# Reshaping a minibinder's interface with CcmA

The target was CcmA, an integral membrane protein involved in cell shape determination in Betaproteobacteria.

Target sequence: MSAAAPTAATALDRSQDTLVIDPVRMNIVNRVAAGTSLAGDFSFKGGLLLQGELTGSGDVAGRLVVWHGARLTGRFKVLGDLYVLGRLGFDVEGEDEATEVECLGTAFVASTGVSTGRIIAARLRMYDGAVLQGPFSTTRPEHALPVLK

Starting binder: SEEVFEQLVELLKKEIPEDNPFFPLFKKALREAVETASKEDLAILFASLLQFYDMMDGDEDTAARMSVRPRKKRKGGKTTFNFSLRVHKKSR

All structures and binding effects described here were predicted by computer, and none was measured in a laboratory.

## Strand 2 and helix 4

The first candidate modeled was L85F, on the binder's strand 2, and it appeared to enhance binding. Leucine had rested against target M126 and L132. Phenylalanine kept both, along with the backbone hydrogen bond to L132, and also reached target F136, perhaps filling this greasy patch more fully. It became the template, the design on which further replacements were made.

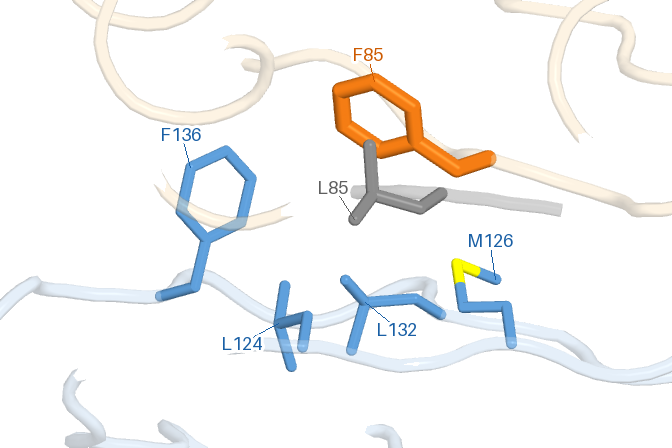
L85F, with the old side chain gray, the new one orange, and target L124, M126, L132 and F136 blue. Here and below, any dashes link polar atoms that lie close in one sampled model; the text counts only contacts that most of the models share.

T62I with F85V was expected to weaken the complex. In helix 4, isoleucine lost threonine's contact with target M126, while valine's side chain fell short of target L132 and F136. Either loss could have mattered.

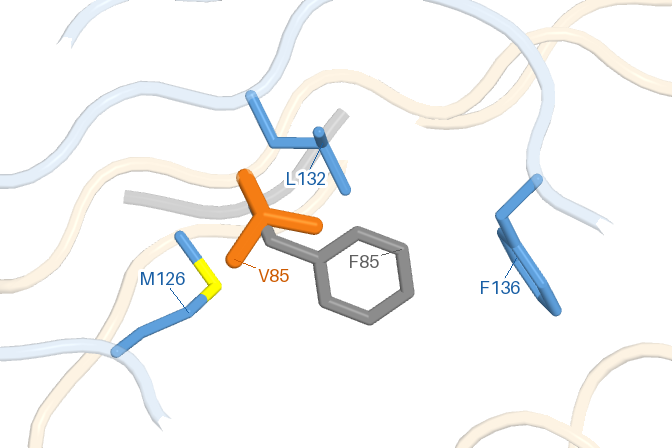
F85V beside target M126, L132 and F136.

Where D61E was made in helix 4, predicted affinity was preserved. Aspartate had only grazed target S15 and glutamate found no lasting partner, so little seemed at stake. The template stayed as it was.

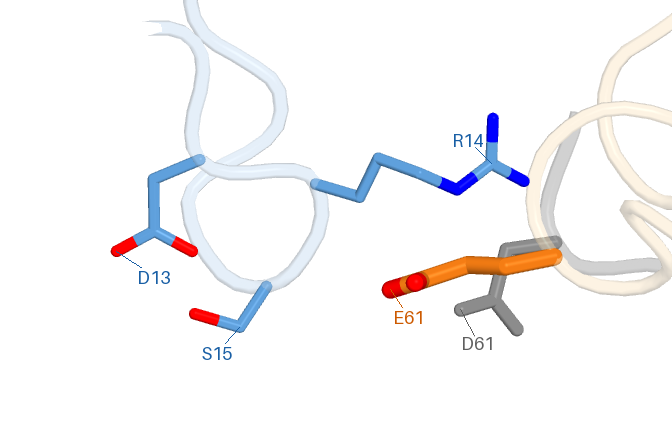
D61E near target D13, R14 and S15.

## Helix 3 and its surroundings

If M55L, D57E and F85V were combined, modeled binding stayed put, and so did the template. At the end of helix 3, leucine traded side-chain contact with target L124 and F136 for R123. In the following loop, glutamate kept a salt bridge to target R140 but not R125. Valine reached target F136 this time, which may explain why it was tolerated.

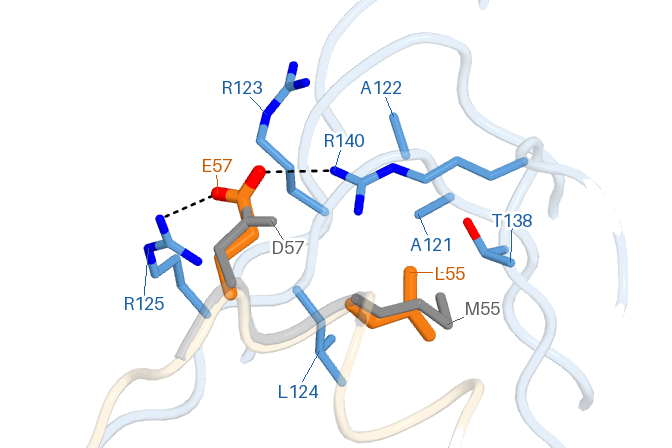
M55L and D57E among target R123, L124, R125 and R140.

Next came F52L in helix 3, which appeared to impair modeled binding. The phenyl ring had lain against target L124, M126 and F136, and the smaller leucine held none of them, probably leaving this patch poorly covered in this template.

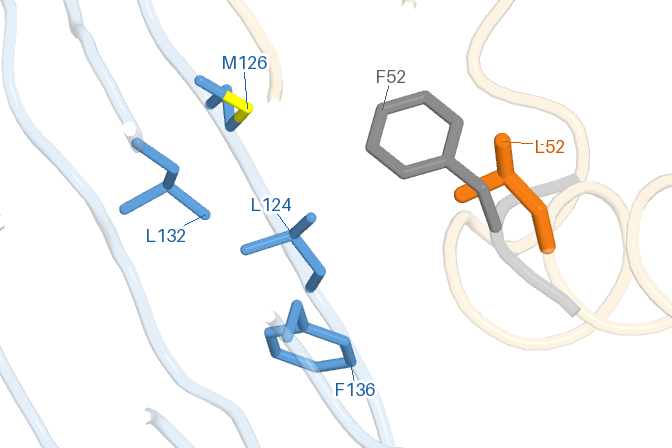
F52L facing target L124, M126, L132 and F136.

Together, L8F, L42F and R65A were expected to loosen the complex. Binder position 8, in helix 1, moved from target L148 to P146, and position 42, in helix 3, lost a faint touch on L148. Alanine erased helix 4's salt bridge to target D128. The individual costs could not be separated.

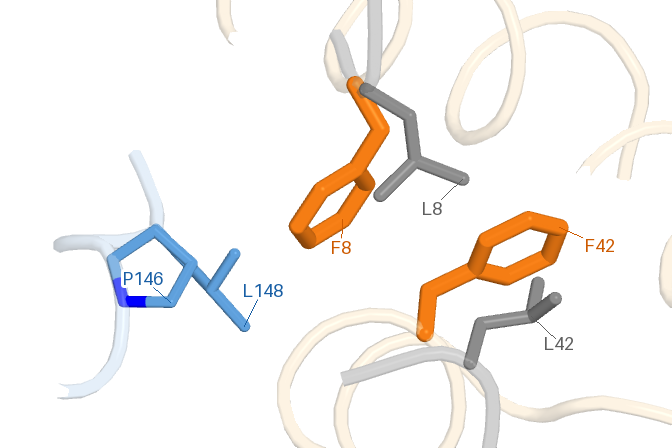
L8F and L42F near target P146 and L148.

With M55G, D61E and F85L, predicted affinity climbed. Glycine gave up methionine's contacts with target A121, L124, F136, S137 and T138 but kept the backbone hydrogen bond to L124. Binder E61 brushed target Q16, and the restored leucine reached the same residues as phenylalanine. Binder Q51 gained a hydrogen bond to target R140's backbone, so removing bulk may have let helix 3 settle, although glycine was not tested alone. All three replacements entered the template.

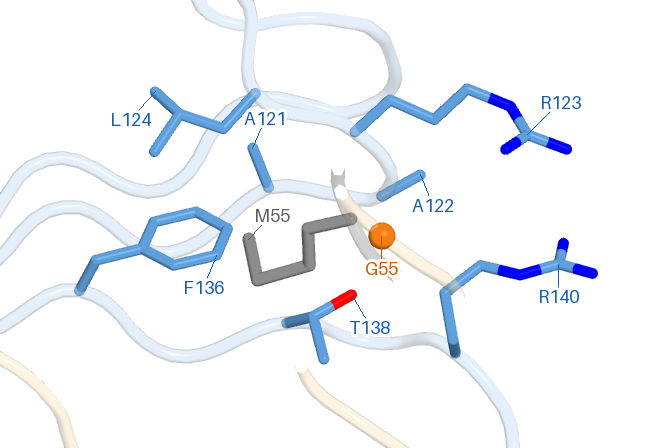
M55G amid target A121, L124, F136, T138 and R140.

When F52Y, R86Y and H88R were made, computed binding went down. Binder Y52 hydrogen-bonded to target F136's backbone, Y86 on strand 2 left target V131 for E95 and Q133 through P135, and loop residue 88 remained peripheral. The binder shifted and its R65 lost the salt bridge to target D128, so the new contacts may have come at the expense of the overall fit.

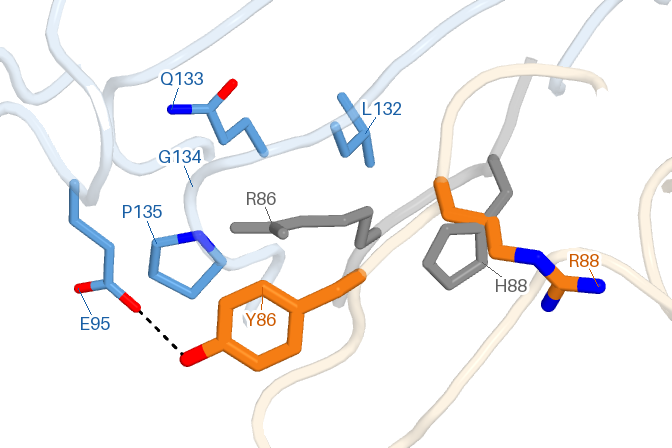
R86Y and H88R near target E95, Q133 and P135, with the old binder overlaid on the new pose.

A37L was modeled alone and appeared to leave binding unaffected. Neither side chain at this loop position engaged the target consistently, and the replacement was not kept.

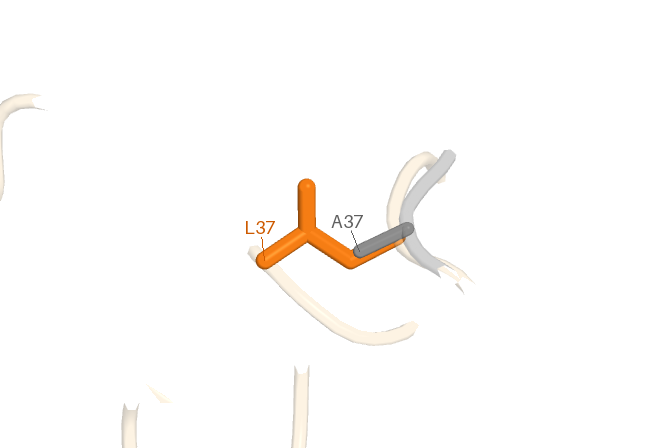
A37L, with no target residue close enough to draw.

## The two strands

R71V with V87A was expected to leave the complex about as stable, and was not carried forward. On strand 1, valine dropped arginine's links to target E95, Q133 and P135. On strand 2, alanine lost target Y127 and D128 but retained M126 and the backbone hydrogen bonds to G129 and A130. That pairing, plus new hydrogen bonds elsewhere, may have cushioned the losses.

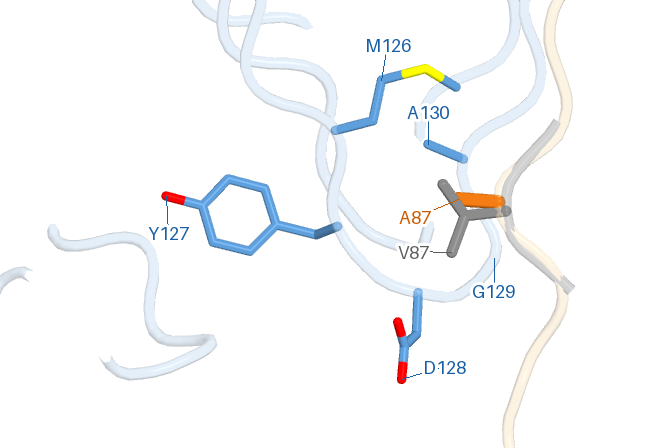
V87A alongside target M126 through A130.

Where Q7H, V87K and K89N were made, predicted affinity slipped. Histidine in helix 1 lost glutamine's hydrogen bond to target K149's backbone. Lysine kept valine's contacts and added a hydrogen bond to target M126's backbone, but brought charge to a partly greasy site. Loop residue 89 exchanged packing against target D128 and G129 for a hydrogen bond to G129. Any of these might have contributed.

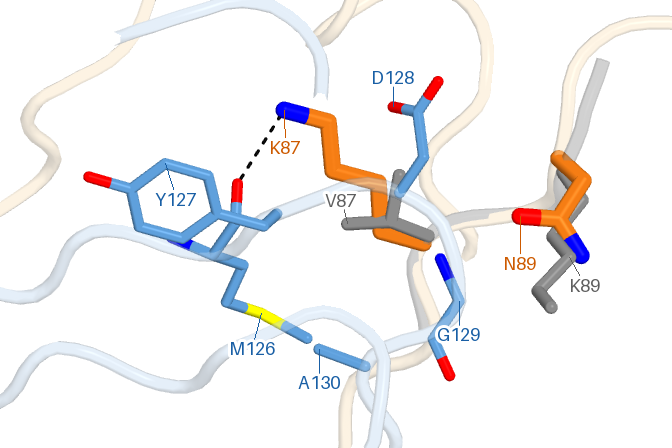
V87K and K89N alongside target M126 through A130.

If E61K and R71P were paired, modeled binding fell sharply. Lysine formed a salt bridge with target D128, while proline lost target E95, Q133 and P135. Valine had shed those same contacts without a net penalty, so proline's restrictive backbone or the charge reversal at binder position 61 seemed likelier causes.

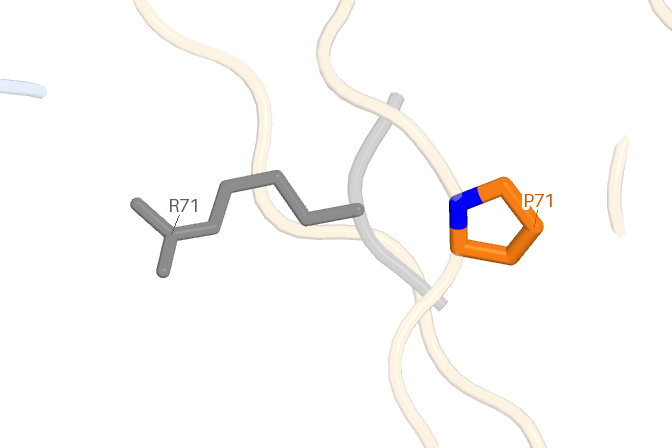
R71P, with the old binder overlaid on the new pose and no target residue close enough to draw.

F52L was then modeled with P70V, and the pair appeared to enhance binding. In this template, binder F52 touched only target F136, a contact leucine preserved. Position 70 on strand 1 had no stable target partner before or after, so the contacts did not explain the gain, though valine generally suits a strand better than proline. Both replacements joined the template.

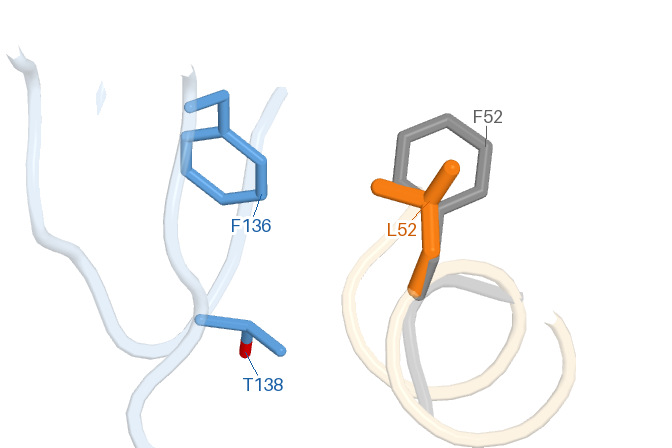
F52L beside target F136 and T138.

## Helix 3 and the adjoining loop

M56N with D57E, both in the loop, was expected to weaken the complex. Glutamate added a salt bridge to target R123, but asparagine scarcely reached target L124, where methionine had nestled. The lost hydrophobic contact may have outweighed the new charge pair.

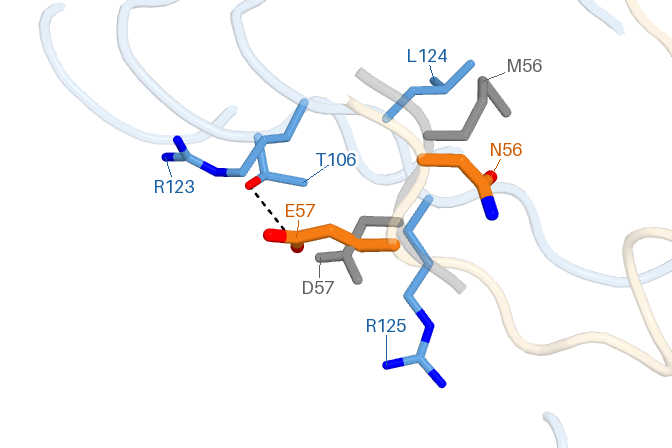
M56N and D57E near target T106, R123, L124 and R125.

With A47K, D54N and R65Q, predicted affinity dropped steeply. In helix 3, lysine hydrogen-bonded to target H143's backbone and reached L145, while asparagine kept a hydrogen bond to H143. Glutamine lost the salt bridge to target D128. Binder I44 and Q51 also lost contacts, suggesting that the helix sat less comfortably.

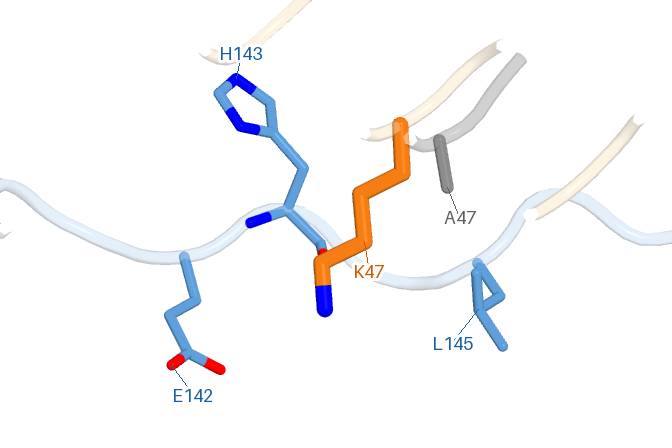
A47K near target E142, H143 and L145, with the old binder overlaid on the new pose.

When K39Y, A47N and S84W were made, computed binding went far down. Tyrosine in helix 3 and tryptophan on strand 2 forfeited hydrogen bonds to the target backbone at K149 and Q133, respectively. Asparagine touched target L145 instead of H143. Tryptophan's packing against target G94 and Q133 apparently could not compensate.

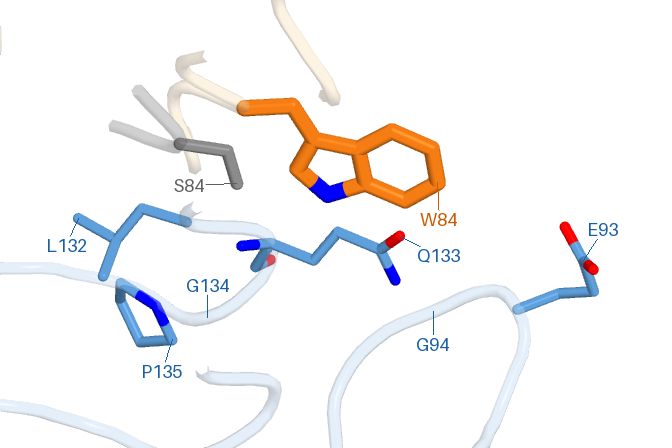
S84W near target G94, Q133 and P135.

G55Y was modeled alone and appeared to impair binding severely. Tyrosine hydrogen-bonded to the target backbone at I119 and S137 and pressed against A121 through L124, F136 and T138. Meanwhile, binder Q51 lost target P141 and E142, suggesting that the ring wedged helix 3 out of its preferred fit.

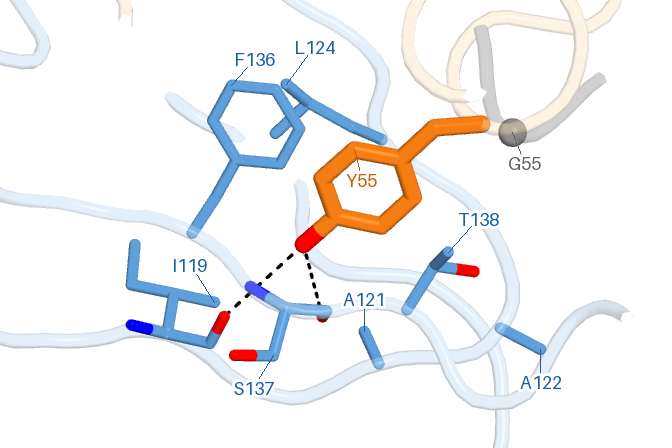
G55Y among target I119, A121, L124, F136, S137 and T138.

## The whole interface

The best design carried F52L, M55G, D61E and P70V, with position 85 back at leucine. It was predicted to bind far better than the starting design, through a confidently modeled interface.

Final binder: SEEVFEQLVELLKKEIPEDNPFFPLFKKALREAVETASKEDLAILFASLLQLYDGMDGDEETAARMSVRVRKKRKGGKTTFNFSLRVHKKSR

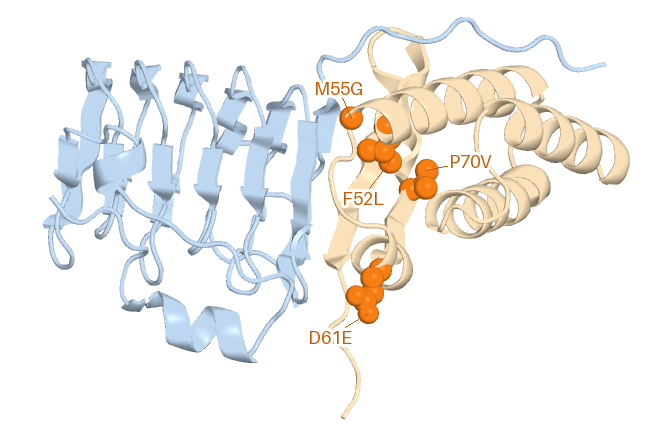
The final complex, with the target pale blue, the binder pale orange and side chains that differ from the start as orange spheres.

The predictions favored a binder that paired its backbone with CcmA's: binder positions 55 and 57 with target L124, and strand 2 with target G129, A130, L132 and F136. Hydrophobic side chains at binder positions 52, 56, 85 and 87 covered target L124, M126 and F136. Leucine sufficed at 52 and 85 in the final setting, although it had been unfavorable at 52 in an earlier template.

Along the target's tail, the favored design kept a small A47 against target H143, polar Q51 and D54 near target R140 and H143, and Q7 and K39 donating hydrogen bonds to target K149's backbone. It also kept a positive R65 opposite target D128. Support for these came only from combined replacements.

The clearest thing to avoid was tyrosine at binder position 55, where the best design had glycine. Candidates with proline at 71, asparagine at 56, larger polar residues at 47 or tryptophan at 84 also fared poorly, though none isolated the cause. Overall, the predictions favored side chains that preserved the fit of the helix and strands, even when bulkier ones touched more of the target.